Biochemist: The target is PurS, a subunit of phosphoribosylformylglycinamidine synthase from the Terrabacteria group: MNANVTVYVSLKEGVLDPQGSAVEKSLHQLGYESVADVRVGKTMTLTMSGDSKEAIAKQVEAMCDQLLANPVIEDFTYEIEEVLSV

The binder is an antibody Fv, with heavy (HC) and light (LC) chains, starting as: VH: EVKLVESGGGLGQPGGSLRLSCATSGFSLNDTLINWARQPPGKALEWLGFIVTVEDVSTTEYSASVKGRFTISRDNSQGILYLQMNTLRAEDSATYYCARMTRYGMSYWGQGTSVTVSS VL: DVLMTQTPLSLPVSLGDQASISCRFSQSLLDKHGKNYLEWYLQKSGQSPKLLIYKASNRFSGVPDRFSGSGSGTDFTLKISRVEAEDLGVYYCFQSKHLPYTFGGGTKLEIK

Modelled complex:
Amino acid sequence: MNANVTVYVSLKEGVLDPQGSAVEKSLHQLGYESVADVRVGKTMTLTMSGDSKEAIAKQVEAMCDQLLANPVIEDFTYEIEEVLSV
Amino acid sequence: EVKLVESGGGLGQPGGSLRLSCATSGFSLNDTLINWARQPPGKALEWLGFIVTVEDVSTTEYSASVKGRFTISRDNSQGILYLQMNTLRAEDSATYYCARMTRYGMSYWGQGTSVTVSS
Amino acid sequence: DVLMTQTPLSLPVSLGDQASISCRFSQSLLDKHGKNYLEWYLQKSGQSPKLLIYKASNRFSGVPDRFSGSGSGTDFTLKISRVEAEDLGVYYCFQSKHLPYTFGGGTKLEIK
Repeated sequence: MNANVTVYVSLKEGVLDPQGSAVEKSLHQLGYESVADVRVGKTMTLTMSGDSKEAIAKQVEAMCDQLLANPVIEDFTYEIEEVLSV
Repeated sequence: EVKLVESGGGLGQPGGSLRLSCATSGFSLNDTLINWARQPPGKALEWLGFIVTVEDVSTTEYSASVKGRFTISRDNSQGILYLQMNTLRAEDSATYYCARMTRYGMSYWGQGTSVTVSS
Repeated sequence: DVLMTQTPLSLPVSLGDQASISCRFSQSLLDKHGKNYLEWYLQKSGQSPKLLIYKASNRFSGVPDRFSGSGSGTDFTLKISRVEAEDLGVYYCFQSKHLPYTFGGGTKLEIK
């Protein structure tokens, strides 16, 4: 099967996020004072193929553990969307 | 080659202070988590805290046993970490280690530096 | 805080015996990706600790295959299939799922 995979990577809770802090400060200066916490992450989109959704998920978990995320300081989530033939 | 070397150990007085150093080489401290741990003579390892740095901004965490008395910091330019030990107690007598946490766990340890706090 | 228990505290063996060490926790070390944040370390006399097993069951580079880790969630075991003289020392489990991070109390593997 063919799939579009979206991977979301963010810093672990408790790790200070300088980009998020800078955005929060700027939002306060613009008058959005109710904003208490801003976290900035990264998103990667992949096109890939595999035998099943479960096989693709296993590959995505491995790629995140090895390369796409730093498991010491980052968390990841992902979504797999099957691409149906047209 | 990744290396960590602790130094600054020695004899301290109760209520006094010592500063330990962890000199690092062979890797960047950015996006890197370093743990501090200690081991009193003949006793178990004890986790003390960590420092992790993202874009030159550091997060620190501490065990309850040292929180408020010990401070972990880094020298921004030199690849050196510090453990500032204030309000020393006899139970702080131990060998102190710094260790780099990787995706495989703490795969790099220093050789340790010994601290003795006399009564 | 996570409560943890490492047993036994002392494990006398003869060379060639199988050895088994346990760590148990009051909270799960498993994340949503199926990874257990548990490591095993060996500290030989006069040395720094050395990593043996990471993520509960993976041998670190250079660790002999007589070492195996098992378990998930709250209950973990390190096994040594045939103890050799170089395996003597103190074994520690370490969890890094929950702050504060913690070491087990240690297991001294020693000759009978």

Where does it sit?

Structural biologist: Across target loop residues V15, L16 and N70 to I73, helical P18, E61, D65 and Q66, and strand residues L11 and F76. Numbering is sequential along each chain, without an antibody scheme. Every structure and change in binding here is computed, not measured.

Biochemist: In the first trial, is HC E55->D + LC L30->E + LC H33->N + LC Y37->R predicted to improve on the start?

Structural biologist: No, it is a step backward. In CDR-L1, H33 lies against target E61 and F76, hydrogen-bonding to E61 and the F76 backbone, whereas asparagine keeps only the F76 packing. The shorter HC D55 hardly reaches target P18, and LC positions 30 and 37 make little or no contact either way. The lost hydrogen bonds are plausible causes, but no replacement is isolated.

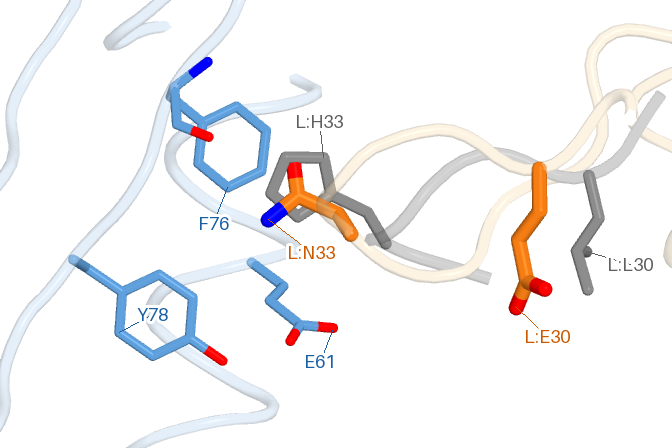
LC H33->N and LC L30->E with target E61, F76 and Y78; old side chains are gray, new ones orange and target residues blue. These views use one predicted model apiece and draw its polar contacts as dashes; the text counts only contacts that most of the models share.

Biochemist: What consequence does HC S58->R + HC R103->T have for predicted binding?

Structural biologist: It becomes weaker. R103, in CDR-H3, hydrogen-bonds to the target D65 backbone and rests against Q66 and P71. Threonine reaches only P71, and LC K55 also loses its salt bridge to D65. HC position 58 merely grazes target L16 before and after, so I suspect the shortened residue 103.

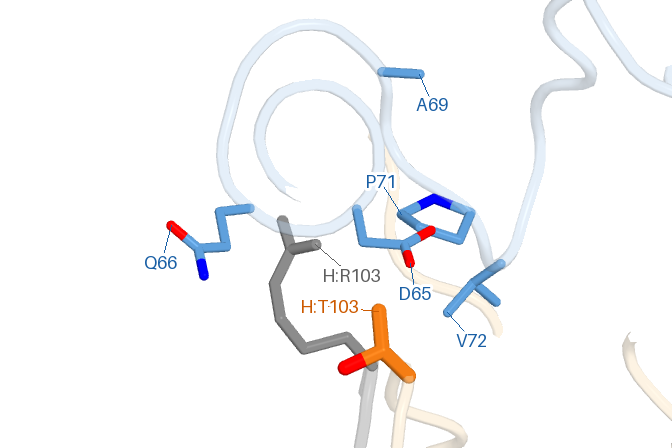
HC R103->T with target D65, Q66, P71 and V72.

Biochemist: Categorise HC V54->L + LC Y37->D: is it predicted to enhance affinity, reduce it or be neutral?

Structural biologist: Affinity-reducing, in the model. Leucine in CDR-H2 keeps valine's contacts with target L11 and P18 and adds I73, but HC D31 loses I73. LC position 37 gives up its faint touch on target K12 and P71, and LC H33 loses E61. The extra reach may come at the expense of neighboring contacts.

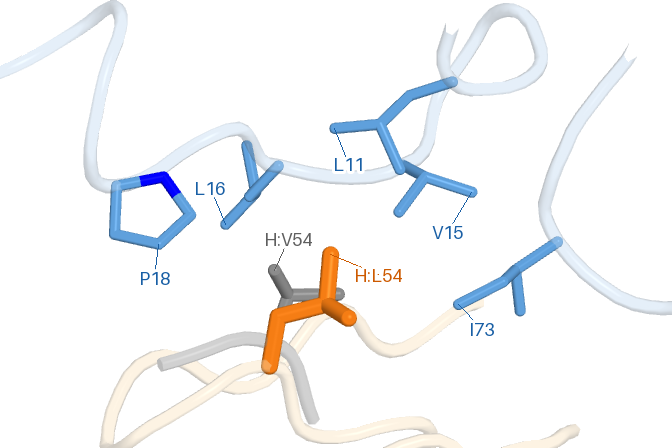
HC V54->L with target L11, P18 and I73.

Biochemist: What is your estimate for LC K55->R: does it strengthen, weaken or preserve binding?

Structural biologist: It strengthens it, by this estimate, and becomes the running best. Both residues form a salt bridge from CDR-L2 to target D65. Arginine's broad, flat guanidinium group may meet the carboxylate with better geometry, though the contacts themselves show no difference.

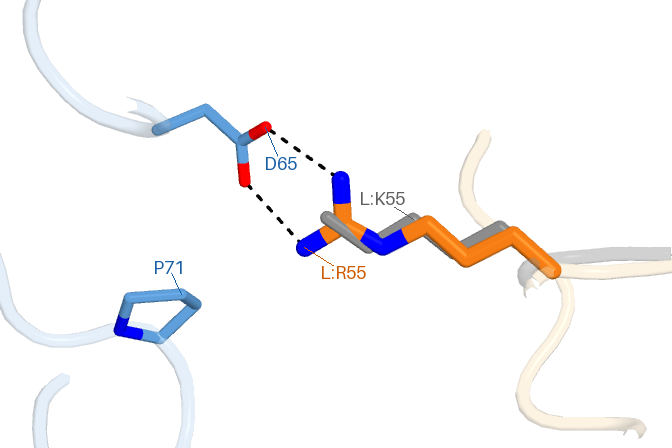
LC K55->R with target D65 and P71.

Biochemist: Is HC L33->R + HC T59->S predicted to improve on the running best?

Structural biologist: No, it falls behind. In CDR-H1, arginine trades leucine's packing against target V72 for a hydrogen bond to its backbone. In CDR-H2, serine keeps threonine's hydrogen bond to the target L16 backbone but, lacking the methyl group, leans on L16 instead of V15. HC V54 and E55 also lose target P18, and HC M101 loses V72. The added polar contact apparently cannot repay the lost nonpolar ones.

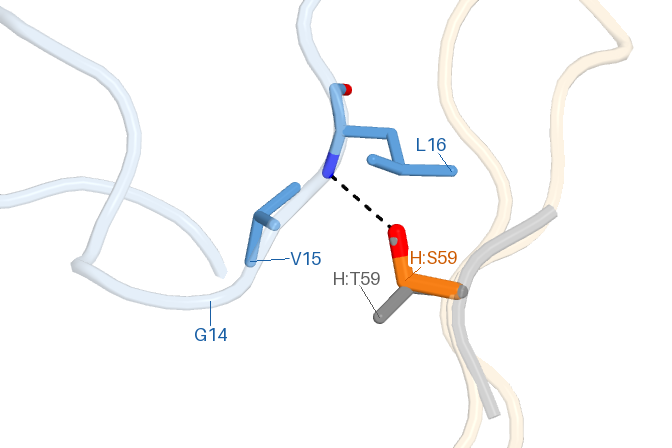
HC T59->S with target G14, V15 and L16.

Biochemist: What does HC L33->K alone do to predicted binding?

Structural biologist: It stays about the same, so the running best stands. Lysine lies against target V72 as leucine does, its hydrocarbon stem presumably providing a similar surface.

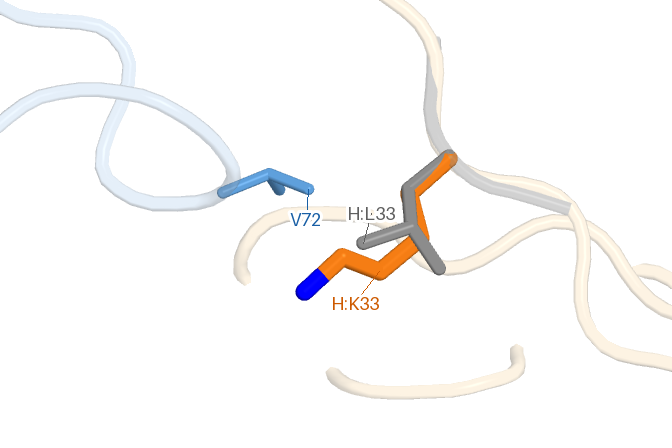
HC L33->K with target V72.

Biochemist: How would you categorise the predicted effect of LC H33->M?

Structural biologist: Affinity-reducing. Methionine still covers target E61 and F76 and even reaches Y78, but histidine's hydrogen bonds are gone. Elsewhere, LC Y37 gains a hydrogen bond to target K12, while HC V54 and E55 lose P18. This single replacement suggests that nonpolar bulk cannot substitute for histidine's polar ring.

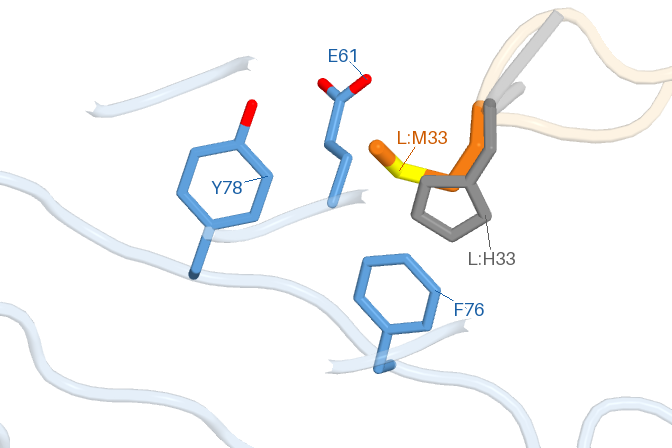
LC H33->M with target E61, F76 and Y78.

Biochemist: Would you estimate that HC T59->P + LC R55->F strengthens, weakens or preserves binding?

Structural biologist: It weakens it greatly, by this estimate. The complex cannot be placed reliably, so the new contacts are unknown. Proline lacks the hydroxyl and backbone NH that could donate a hydrogen bond to target L16, and phenylalanine cannot form a salt bridge with target D65. Either loss could matter.

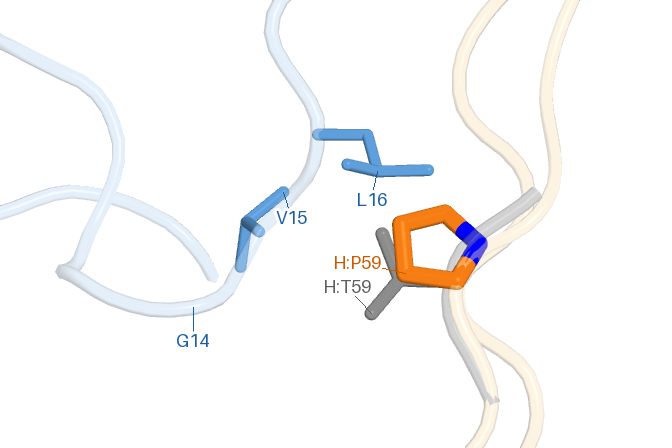
HC T59->P, laid onto the earlier design's pose, with target G14, V15 and L16.

Biochemist: Is HC D31->W + HC L33->F + HC T59->V + LC K35->H a predicted improvement?

Structural biologist: No, a long step backward, again without a trustworthy pose. In the running best, HC D31 and L33 meet the target's N70 to I73 loop, where large aromatic rings might not fit. Valine mimics HC T59's shape without its hydroxyl, and histidine, usually neutral, is a poor substitute in LC K35's salt bridge to target D65. I cannot apportion the blame.

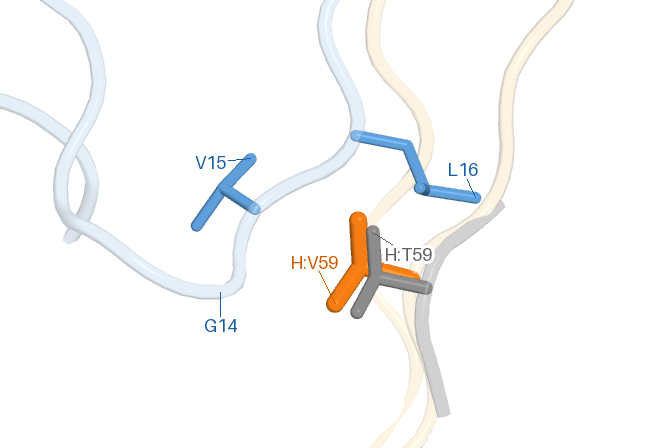
HC T59->V, laid onto the earlier design's pose, with target G14, V15 and L16.

Biochemist: What is the predicted consequence of HC R103->I?

Structural biologist: Binding becomes weaker. Like threonine earlier, isoleucine retains target P71 but loses Q66 and the hydrogen bond to the D65 backbone. With no other replacement involved, this suggests the position needs length and a polar tip.

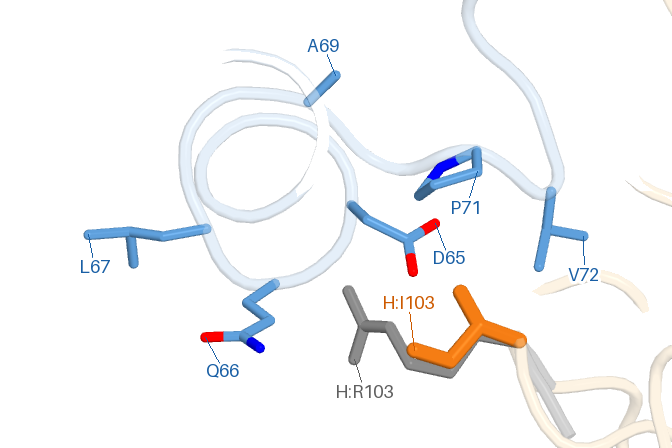
HC R103->I with target D65, Q66 and P71.

Biochemist: Which category does the prediction give HC D31->G + HC L33->K?

Structural biologist: Affinity-enhancing, and both are carried forward. Glycine keeps the backbone hydrogen bond to target N70 but gives up aspartate's contact with I73. Lysine stays against target V72, though HC M101 loses it. Since HC L33->K alone is about neutral, glycine is the likelier contributor, by itself or with the lysine. It may relax the loop or remove an awkward charge beside I73; no new contact explains the gain.

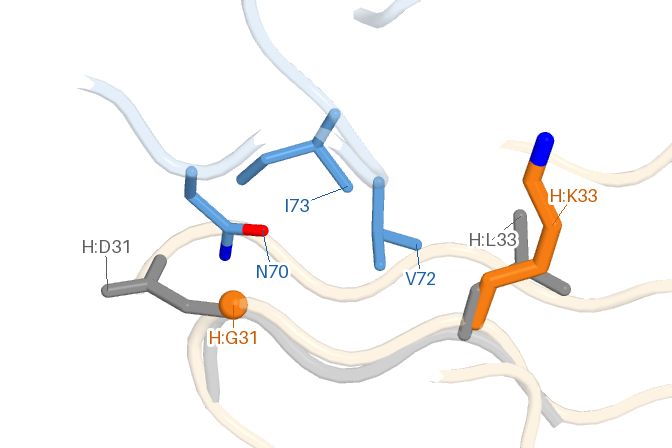
HC D31->G and HC L33->K with target N70, V72 and I73.

Biochemist: What is your best estimate of binding with HC V54->F + HC T102->I?

Structural biologist: Much weaker, by this estimate. Phenylalanine adds target I73 to valine's L11 and P18, as leucine does, but HC V52 loses target V15 and HC E55 loses P18. HC position 102 only skims target V72 either way. Crowding at 54 would fit both enlargements, although neither is tried alone.

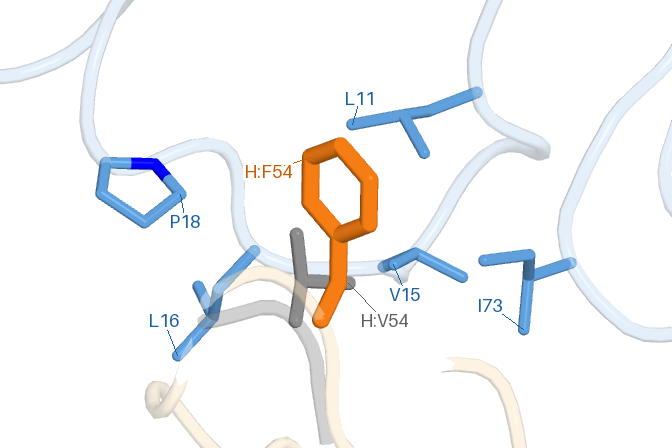
HC V54->F with target L11, V15, P18 and I73.

Biochemist: Is HC T32->S + HC T59->W + HC T102->G + LC R55->I predicted to beat the running best?

Structural biologist: No, it falls far short. Tryptophan lies over target G14 and V15 without the hydrogen bond to L16, and isoleucine abandons the D65 salt bridge. HC V52 loses target V15 and I73, and HC V54 loses L11, while HC positions 32 and 102 remain marginal. New hydrogen bonds from HC R103 to the target A69 backbone and from HC Y104 to D65 apparently cannot compensate.

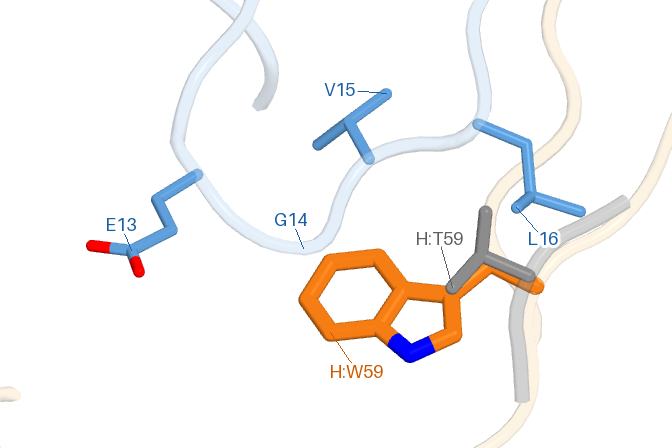
HC T59->W with target G14, V15 and L16.

Biochemist: What does HC V52->I + HC Y104->F + HC S107->T + LC L99->D do to predicted binding?

Structural biologist: It becomes stronger, and all four join the running best. Isoleucine in CDR-H2 touches target V15 and I73 as valine does, perhaps filling the space more snugly. The other positions make no lasting target contact before or after, but could shape the loops. HC R103 loses its hydrogen bond to the target D65 backbone and now makes a salt bridge with that residue. No single replacement can claim the credit.

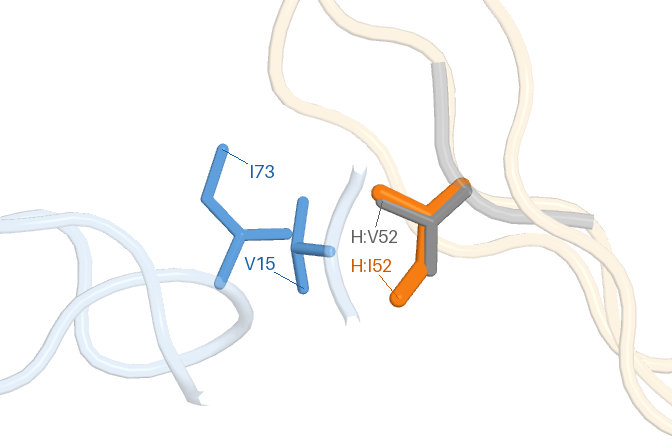
HC V52->I with target V15 and I73.

Biochemist: Categorise the predicted effect of HC I52->M + HC E55->R + HC T59->F + LC K32->Y.

Structural biologist: Strongly affinity-reducing. Methionine retains target V15 and I73, while arginine moves from P18 to Q19. Phenylalanine touches target L16 but loses threonine's hydrogen bond and V15 contact, and HC V57 loses L16. Tyrosine turns a glancing contact into a hydrogen bond to the target F76 backbone and packing against T77. That seems too little to offset the disturbance in CDR-H2.

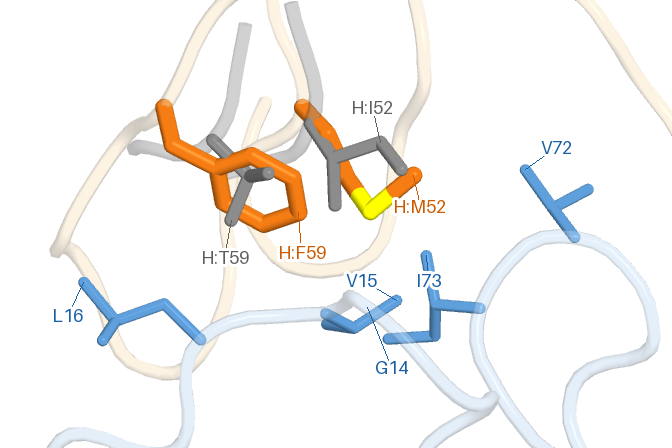
HC T59->F and HC I52->M with target V15, L16 and I73.

Biochemist: By your estimate, does HC R103->K + LC H33->N strengthen, weaken or preserve binding?

Structural biologist: It weakens it, by this estimate. Lysine keeps the target D65 salt bridge and P71 contact and adds a hydrogen bond to the D65 backbone, while LC K35 gains a salt bridge to D65. Asparagine again loses target E61 and histidine's hydrogen bonds, making it the likelier culprit, though it is not isolated.

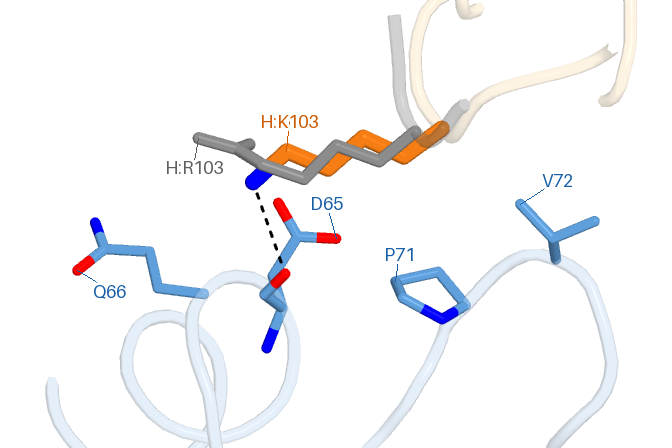
HC R103->K with target D65, Q66 and P71.

Biochemist: Which design is best overall?

Structural biologist: The one carrying HC D31->G + HC L33->K + HC V52->I + HC Y104->F + HC S107->T + LC K55->R + LC L99->D. It is predicted to bind far better than the start, with a confidently modelled interface: VH: EVKLVESGGGLGQPGGSLRLSCATSGFSLNGTKINWARQPPGKALEWLGFIITVEDVSTTEYSASVKGRFTISRDNSQGILYLQMNTLRAEDSATYYCARMTRFGMTYWGQGTSVTVSS VL: DVLMTQTPLSLPVSLGDQASISCRFSQSLLDKHGKNYLEWYLQKSGQSPKLLIYRASNRFSGVPDRFSGSGSGTDFTLKISRVEAEDLGVYYCFQSKHDPYTFGGGTKLEIK

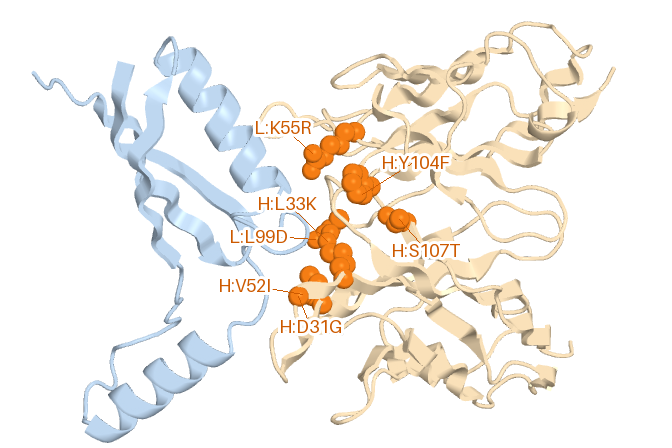
The whole final complex, target pale blue and binder pale orange, with side chains that differ from the start as orange spheres.

Biochemist: So what does this target want from a binder?

Structural biologist: The predictions favor long, positively charged side chains around target D65, with arginine at LC 55 and HC 103. They favor histidine at LC 33, combining packing and hydrogen bonds at target E61 and F76. The nonpolar patch of target L11, V15, L16, P18 and I73 suits modest aliphatic residues, HC I52, V54 and V57, with HC E55 beside P18. HC T59 supplies both a small nonpolar surface for V15 and a hydrogen bond to the L16 backbone. By target N70 and V72, HC G31 with K33 fares well.

They disfavor short branched residues at HC 103 and giving up the hydrogen bonds of LC H33. On the less certain evidence of combined replacements, avoid enlarging HC 54, replacing HC T59 or removing the charge at LC 55.